A phenylalanine sits on one helix of the target, the antitoxin component of a bacterial toxin-antitoxin system, with its ring exposed at the binding site. The same site takes in a glutamate-rich helix and a loop near the start of the chain.

The target sequence: MTQDKLNPVHPGEILAEEFLKPMGLTPEQLASDIGVNITQLDKIIAEKEGMNADMALRLARYFGTSPRFWTGLQADYDLDVTSEYLGNRLEQEVKPRAVAAG

The starting binder, a 123-residue nanobody: EVQLVESGGGLVQAGGSLRLSCAASGFTVSTARMGWYRQAPGKQRVVVASIRRSGGTYYSNSVKGRFTISRDNAKNTVYLQMNSLKPEDTAVYYCAKRVFTISKDSYRLEQYWGQGTQVTVSS

Backbone model:
Amino acid sequence: MTQDKLNPVHPGEILAEEFLKPMGLTPEQLASDIGVNITQLDKIIAEKEGMNADMALRLARYFGTSPRFWTGLQADYDLDVTSEYLGNRLEQEVKPRAVAAG
Amino acid sequence: EVQLVESGGGLVQAGGSLRLSCAASGFTVSTARMGWYRQAPGKQRVVVASIRRSGGTYYSNSVKGRFTISRDNAKNTVYLQMNSLKPEDTAVYYCAKRVFTISKDSYRLEQYWGQGTQVTVSS
């Protein structure tokens, strides 16, 4: 990865900023429309809880995305946060097998 | 048309302070995730701080406790208050607006960049 280093992006932020706000849709209305507990949805938007498969399927059907769009956002977030936590440790602790094979 | 104009850079002694400004036009800063990045000579451009639409902030470990990002929605401006400056903070500082694009099974995160402002911290 040779691009600029960006801070991690939580799926809850994407839901709120790229879907709810532009559409004028409240979290309460969304929760009602997709049949989930508003408290669970609020935790995701507040970035206190991750996006699971059940929620990804519901959001995908509701907004017309694929479920992979939502689970992919979560996976990328988890990798970004963990990469920042690990810093240089990953490089120091694990050597690529391909380098050893070549 | 989206425009980001940075100002407030300059030469400052170690231990000093600067406040960078990013005047935005073509969009409202409160509707976008905004950030400050810096690029030292020969290095990649790296995130320094960001502020979300909600007001939540992020800081890189190298600047935590010394730098503060903020915005003034009335002036459509984002700030970076830089305190306790060190020579290693010397860089071109860029304001950025996040651009998020949805495609089929994925997404794309890109940055719209300003022209940058030089900060030089002398010993």
């Amino acid at each position: 990865m040779t691009q600029d280093k960006l801070n991690p992006v939580h799926p809850g932020e994407i839901l709120a900023e790229e879907f709810l706000k532009p559409m004028g849709l409240t979290p309460e209305q969304l929760a009602s429309d997709i049949g989930v507990n508003i408290t669970q949805l609020d935790k995701i938007i507040a970035e206190k809880e991750g996006m699971n498969a059940d929620m990804a399927l519901r959001l995908a059907r509701y907004f017309g995305t694929s479920p992979r769009f939502w689970t992919g956002l979560q996976a990328d977030y988890d990798l970004d946060v963990t990469s920042e936590y690990l810093g240089n440790r990953l490089e120091q602790e694990v050597k690529p097998r391909a380098v050893a094979a070549g | 048309e989206v425009q980001l104009v940075e100002s407030g850079g300059g030469l400052v002694q170690a231990g000093g302070s600067l406040r960078l400004s990013c005047a935005a036009s073509g969009f409202t800063v409160s509707t976008a995730r905004m950030g400050w990045y810096r690029q030292a000579p020969g290095k990649q451009r790296v995130v320094v701080a960001s502020i979300r639409r909600s007001g939540g902030t992020y800081y890189s470990n190298s600047v935590k406790g010394r730098f503060t990002i903020s915005r003034d929605n009335a002036k459509n401006t984002v700030y970076l208050q830089m305190n306790s400056l060190k020579p290693e903070d010397t860089a071109v500082y860029y304001c950025a607006k996040r651009v998020f694009t949805i495609s089929k099974d994925s997404y794309r995160l890109e940055q719209y960049w300003g022209q940058g402002t030089q900060v030089t911290v002398s010993s």

Every structure and binding outcome here was predicted by computer, and none was measured. Residues are numbered sequentially along each chain, not by an antibody scheme.

At the start, the nanobody's framework lay against the target's opening loop. Its first two binding loops, CDR1 and CDR2, faced the acidic helix, and CDR3 reached that phenylalanine, F69. A script then swapped binder residues in pairs, always working from the best design so far.

## Design 1: positions 52 and 106

The swaps were R to K at position 52 and S to G at position 106. R52 had formed salt bridges with target E13 and E47, while S106 grazed target F69. With both in place, the binder appeared to match the start in predicted binding, and neither was kept. K52 bridged only to E47, suggesting that one salt bridge was enough here.

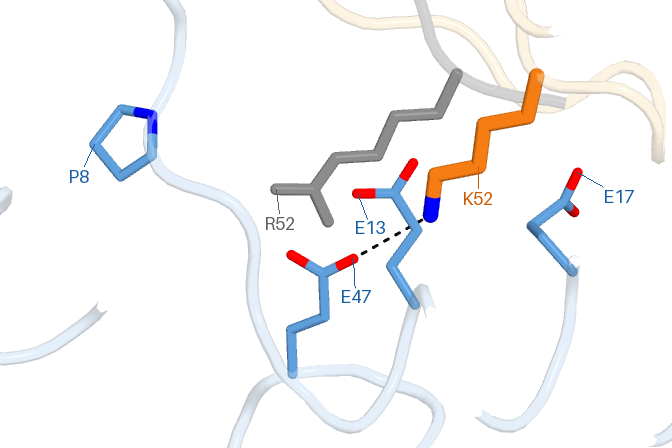
R to K at position 52, with the old side chain gray, the new one orange, and target P8, E13, E17 and E47 blue. Each close-up shows one of several predicted models, with close polar atoms joined by dashes; only those that persist from model to model count as bonds in the text.

## Design 2: positions 105 and 107

Next came D to R at position 105 and Y to W at position 107. D105 had hydrogen-bonded to target S66, and Y107 had rested on target F69, L73 and D76, hydrogen-bonding to the last. Edited this way, the binder was predicted to bind less strongly. No reliable pose emerged, so contacts could not explain the drop.

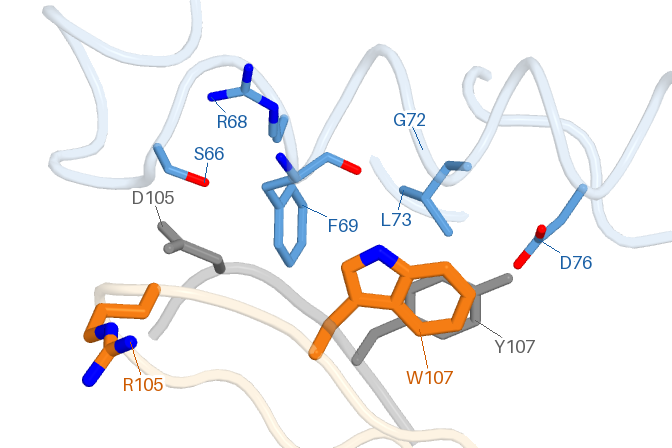
D to R at position 105 and Y to W at position 107, near target S66, F69, L73 and D76.

## Design 3: positions 50 and 100

This design paired S to N at position 50 with F to Y at position 100. S50 had no consistent partner, whereas F100 nestled among target I14, E18 and F69. Predicted affinity fell, and the pose was uncertain. The added hydroxyl may have suited that largely greasy patch poorly, though neither swap was tested alone.

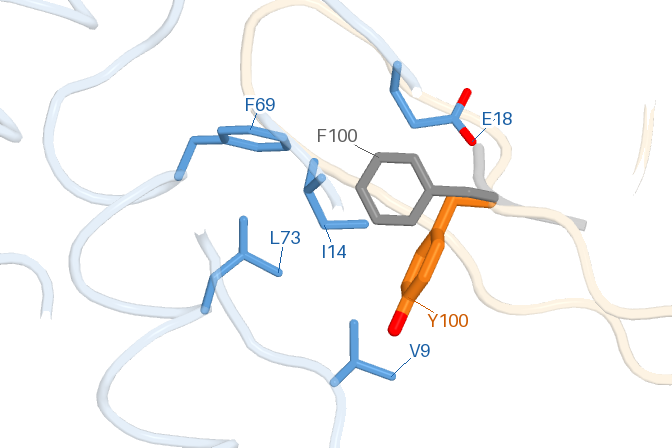
F to Y at position 100, among target I14, E18, F69 and L73.

## Design 4: positions 33 and 104

R to H at position 33 came with K to Y at position 104. R33 had hydrogen-bonded to target N7 and salt-bridged to E13, while K104 only brushed target S66. The modelled grip tightened, making this the best design so far.

H33 hardly reached E13, but Y104 lay against target T65 and S66, with backbone hydrogen bonds to S66. The ring may have seated CDR3 against this target loop, offsetting the lost arginine contacts.

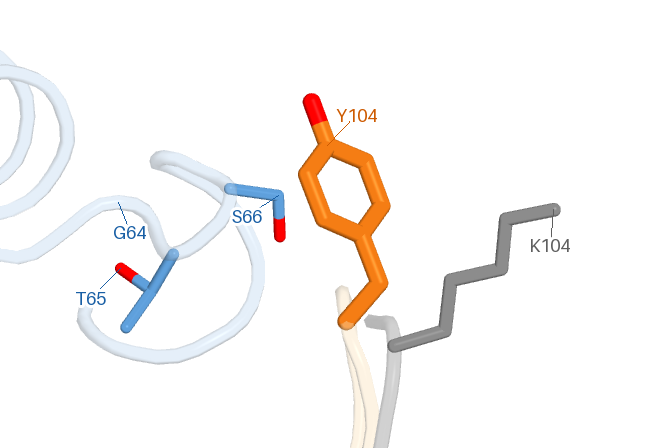
K to Y at position 104, beside target G64, T65 and S66.

## Design 5: positions 53 and 109

The swaps were R to Q at position 53 and L to I at position 109. R53 had touched target E17 and K21 and salt-bridged to E18, and L109 had leaned on target V9. Given these swaps, the binder was expected to bind better, and both were carried forward.

Q53 kept a backbone hydrogen bond to E17, and I109 made only light contact. Elsewhere, binder F100 reached target L73. A neutral glutamine may have sat more comfortably than arginine beside the target's positive K21.

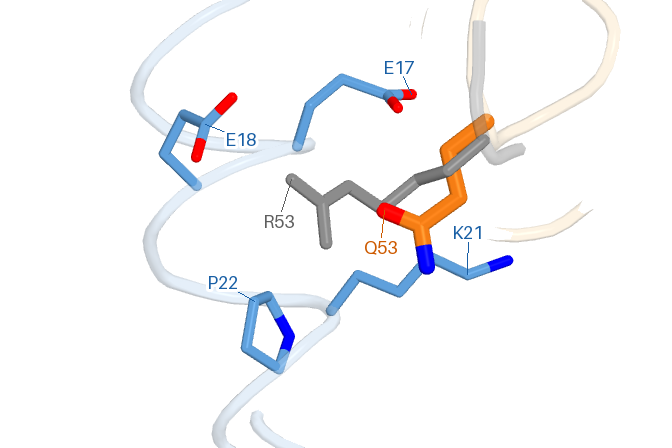
R to Q at position 53, near target E17, E18 and K21.

## Design 6: positions 50 and 109

S to L at position 50 and I to Y at position 109 enlarged two residues that had skimmed the target, the first at N7 and the second at L6 and V9. The predicted affinity trailed far behind the best design so far. Both new side chains pressed against those partners, but binder V47 lost target L6. The extra bulk may have disturbed the framework's fit.

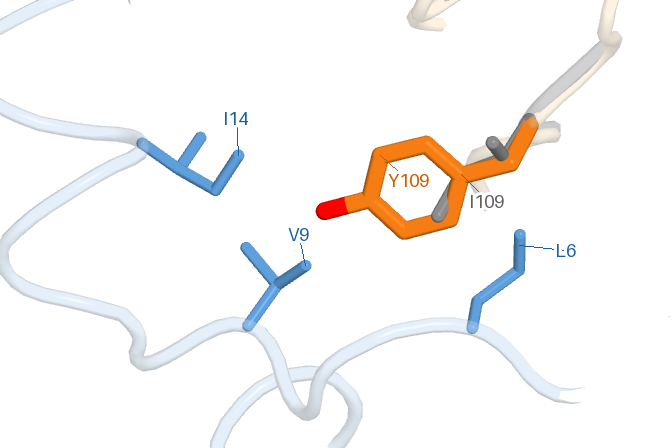
I to Y at position 109, with target L6, V9 and I14.

## Design 7: positions 103 and 106

S to Y at position 103 and S to M at position 106 replaced two serines at the fringe of target F69. So changed, the binder appeared in the model to match the best design so far, which stayed in place. The larger side chains still scarcely met F69, so they probably pointed away from the interface.

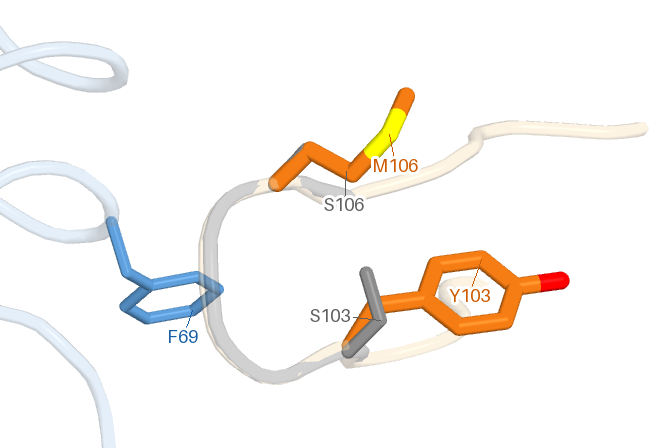
S to Y at position 103 and S to M at position 106, near target F69.

## Design 8: positions 103 and 104

S to R at position 103 accompanied Y to F at position 104. S103 had grazed target F69, and Y104 had lain along target T65 and S66. The edited binder was predicted to bind about as strongly, and was not adopted. R103 stayed peripheral and F104 kept all of the tyrosine's contacts, implying that the hydroxyl was dispensable.

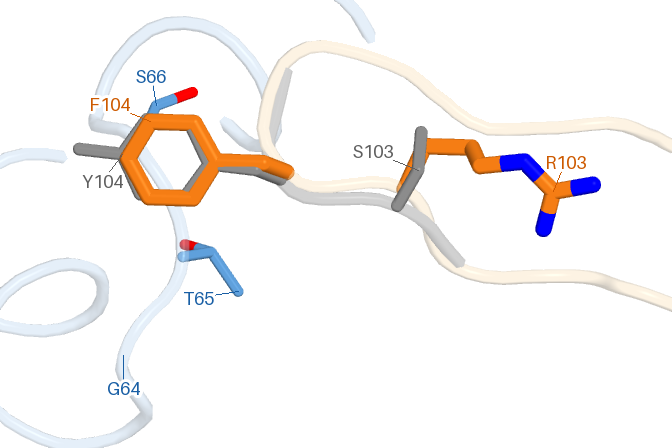
S to R at position 103 and Y to F at position 104, by target G64, T65 and S66.

## Design 9: positions 52 and 98

R to K at position 52 returned, with R to Y at position 98. Both arginines had salt-bridged to target E13, with R52 also reaching target E47 and R98 target E18. Computed affinity stayed about level, and neither swap was kept.

K52 held on to E47, while Y98 traded the salt bridges for packing and a hydrogen bond at target N7. Together with a new bond from binder H33 to E13, that may have compensated.

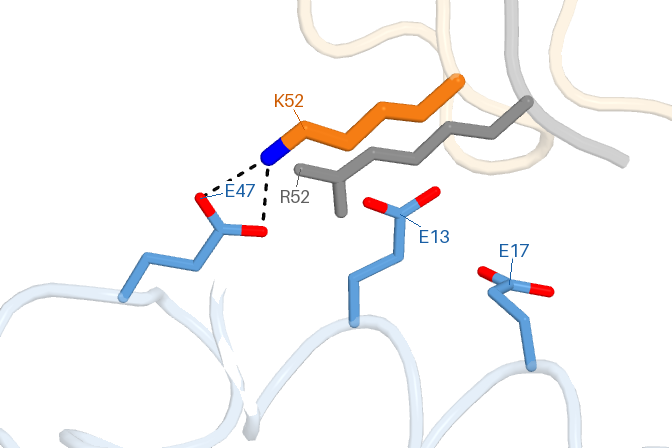
R to K at position 52, facing target E13, E17 and E47.

## Design 10: positions 104 and 105

The swaps were Y to N at position 104 and D to T at position 105. Y104 had covered target T65 and S66, and D105 had hydrogen-bonded to S66. The predicted grip loosened. N104 preserved the backbone bonds but not the packing, and T105 lost the hydrogen bond. Either loss could have mattered.

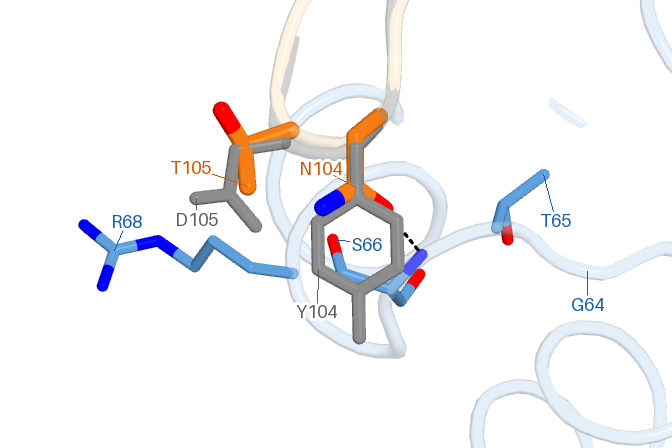
Y to N at position 104 and D to T at position 105, near target T65, S66 and R68.

## Design 11: positions 53 and 111

Q to R at position 53 joined Q to E at position 111. Q53 had contacted target E17 and K21, and Q111 had rested on target L6. Given this pair, the binder was expected to bind far worse.

E111 still touched L6. R53 bridged to target E18, while binder R98 lost its bridges to both E13 and E18. The new charges may have upset an existing network instead of extending it.

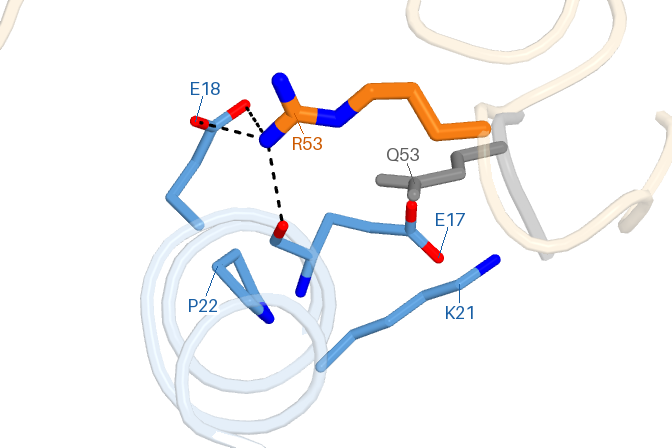
Q to R at position 53, beside target E17, E18 and K21.

## Design 12: positions 53 and 54

Q to H at position 53 and S to Y at position 54 altered two neighbours that had both hydrogen-bonded to target E17. The resulting affinity was predicted to trail the best design so far. H53 still engaged E17, but Y54 gave up those bonds and merely brushed target I45 and E47. This turn may have had too little room for two rings.

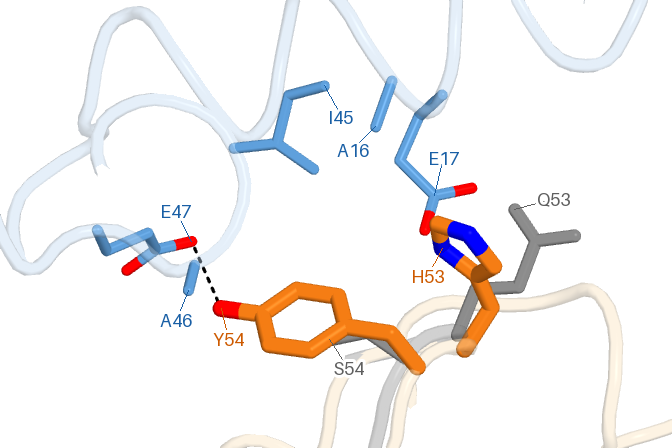
Q to H at position 53 and S to Y at position 54, with the old binder laid onto the new pose, near target E17, I45 and E47.

## Design 13: positions 52 and 102

R to K at position 52 was now paired with I to E at position 102. R52 had bridged target E13 and E47, and I102 had sat against target F19 and F69. With these swaps, the modelled binder appeared to outbind the best design so far, and replaced it.

K52 kept the E47 bridge, and E102 lay against target T65 and F69. Binder Y58 gained packing against target E84, and binder Y107 against F69. Since the lysine had brought no gain in two earlier pairings, E102 was the likelier contributor, though it was never isolated and formed no salt bridge to explain the result.

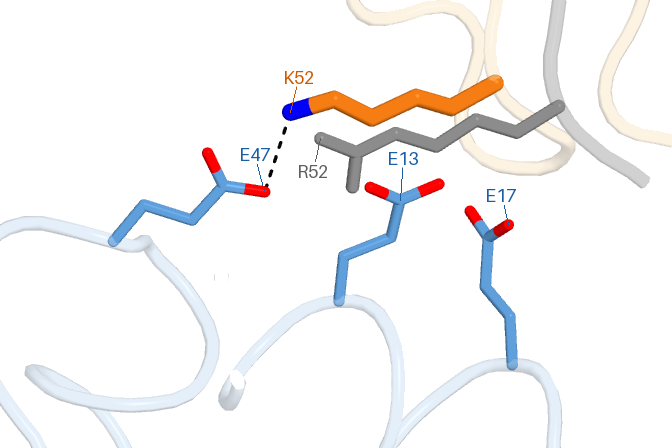
R to K at position 52, with target E13, E17 and E47.

## Design 14: positions 100 and 103

F to K at position 100 came with S to T at position 103. F100 had fitted among target I14, E18 and F69, while S103 hardly met the target. This binder was predicted to bind much less strongly, with no dependable pose. Position 103 had tolerated larger changes, so placing a charge where the ring had been was the probable cause.

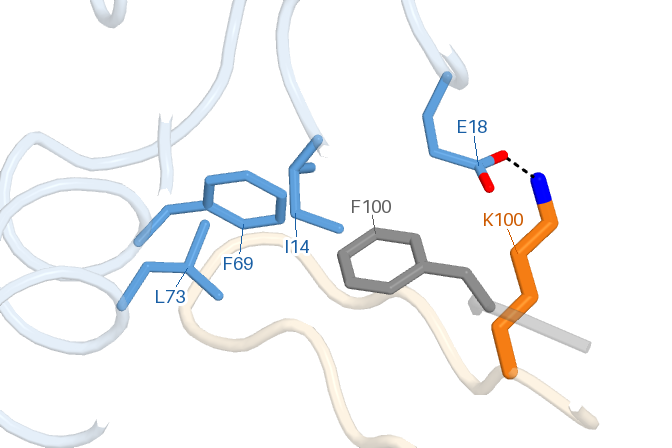
F to K at position 100, among target I14, E18, F69 and L73.

## Design 15: positions 52 and 53

K to R at position 52 and Q to R at position 53 restored the starting arginines. K52 had contacted target E13 and E47, and Q53 target E17. Predicted affinity fell. The arginines added salt bridges to target E13 and E18, but binder R45, V47 and Y58 lost packing along the target's opening loop, which may have cost more.

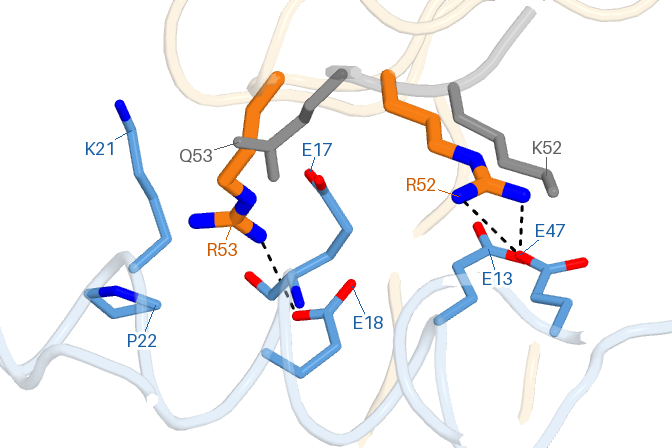
K to R at position 52 and Q to R at position 53, near target E13, E17, E18 and E47.

## Design 16: positions 100 and 103

The swaps were F to Y at position 100 and S to R at position 103. F100 had touched target I14, E18 and F69, with S103 at the edge of F69. The modelled grip loosened sharply.

Y100 retained only F69, and binder R98 lost both salt bridges. R103 remained peripheral and had been tolerated before, so the hydroxyl probably pushed the ring out of place.

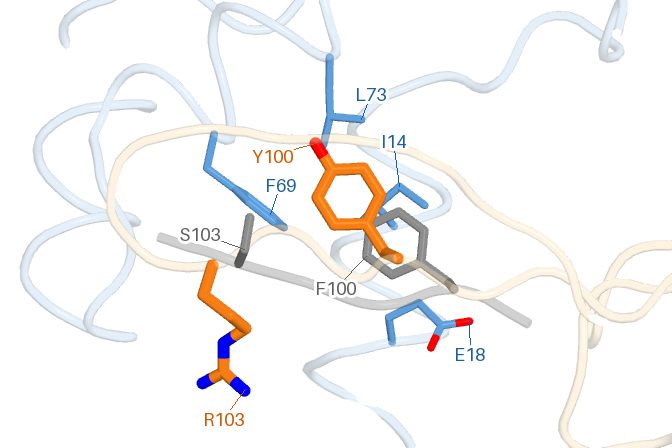
F to Y at position 100 and S to R at position 103, by target I14, E18 and F69.

## Design 17: positions 52 and 53

K to Y at position 52 joined Q to H at position 53. K52 had salt-bridged to target E47, and the Q53 backbone had bonded to target E17. Given these swaps, the binder was expected to bind far worse.

Both links vanished, although Y52 lay on target E13 and E17 and H53 bonded to target E18. Binder V47 also lost target K5 and L6, hinting that the rings had shifted the nanobody.

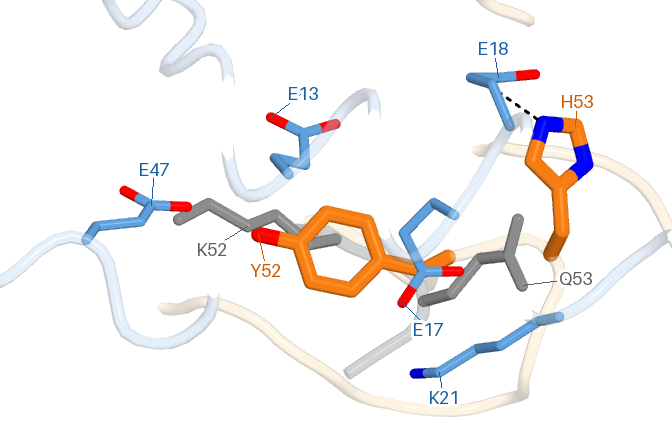
K to Y at position 52 and Q to H at position 53, near target E13, E17, E18 and E47.

## Design 18: positions 58 and 98

Y to F at position 58 accompanied R to S at position 98. Y58 had spanned target N7, P8 and E84, hydrogen-bonding to E84, and R98 had bridged target E13 and E18. The computed affinity lagged far behind the best design so far. F58 lost E84 and S98 found no lasting partner, so either missing polar anchor could have been responsible.

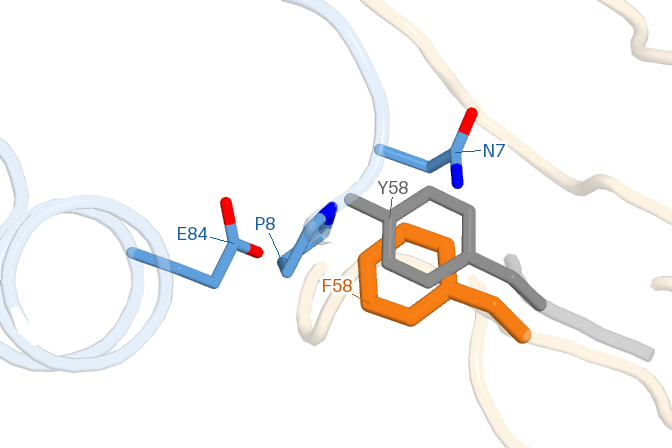
Y to F at position 58, with target N7, P8 and E84.

## Design 19: positions 33 and 104

The swaps were H to K at position 33 and Y to S at position 104. H33 had skimmed target N7 and E13, while Y104 lay along target T65 and S66. With both in place, the modelled binder appeared to underperform the best design so far by a wide margin.

K33 gained a salt bridge to E13, but S104 lost both the packing and the backbone bonds. That fitted the idea of a ring holding this stretch of CDR3 against the target.

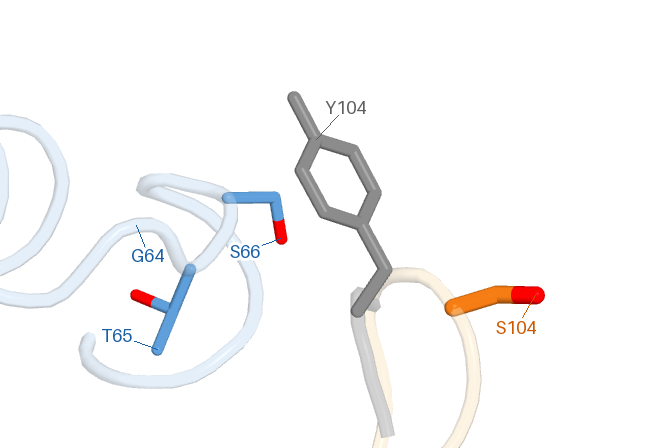
Y to S at position 104, beside target G64, T65 and S66.

## What this target wants

Design 13 was the best overall, and was predicted to bind far better than the start. It carried H33, K52, Q53, E102, Y104 and I109.

Its sequence: EVQLVESGGGLVQAGGSLRLSCAASGFTVSTAHMGWYRQAPGKQRVVVASIKQSGGTYYSNSVKGRFTISRDNAKNTVYLQMNSLKPEDTAVYYCAKRVFTESYDSYRIEQYWGQGTQVTVSS

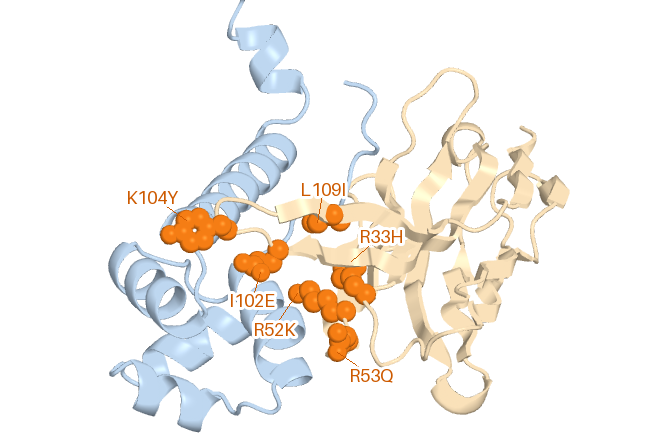
The whole final complex, with the target pale blue, the binder pale orange and the side chains that differ from the start as orange spheres.

The predictions favored aromatic CDR3 residues around target F69 and the nearby loop. That meant phenylalanine at binder position 100, tyrosine or phenylalanine at 104, and the original tyrosine at 107. Glutamate at 102 was part of the best combination, while 103 and 106 accepted varied side chains.

Against the acidic helix, they favored a moderate positive charge: lysine or arginine at binder position 52, neutral glutamine at 53 and a small serine at 54. Position 98 did well with a side chain long enough to reach the target, whether arginine or, in one pairing, tyrosine. Binder Y58 tied the target's opening loop to target E84, and framework residues Y37, R45, V47 and W113 held that loop.

Because swaps came in pairs, these preferences remain inferences. The predictions argued against a hydroxyl or charge at binder position 100, a small polar residue at 104, arginine or histidine at 53, and added bulk at 50 and 109 together. They favored preserving ring packing and framework contacts over gaining another salt bridge.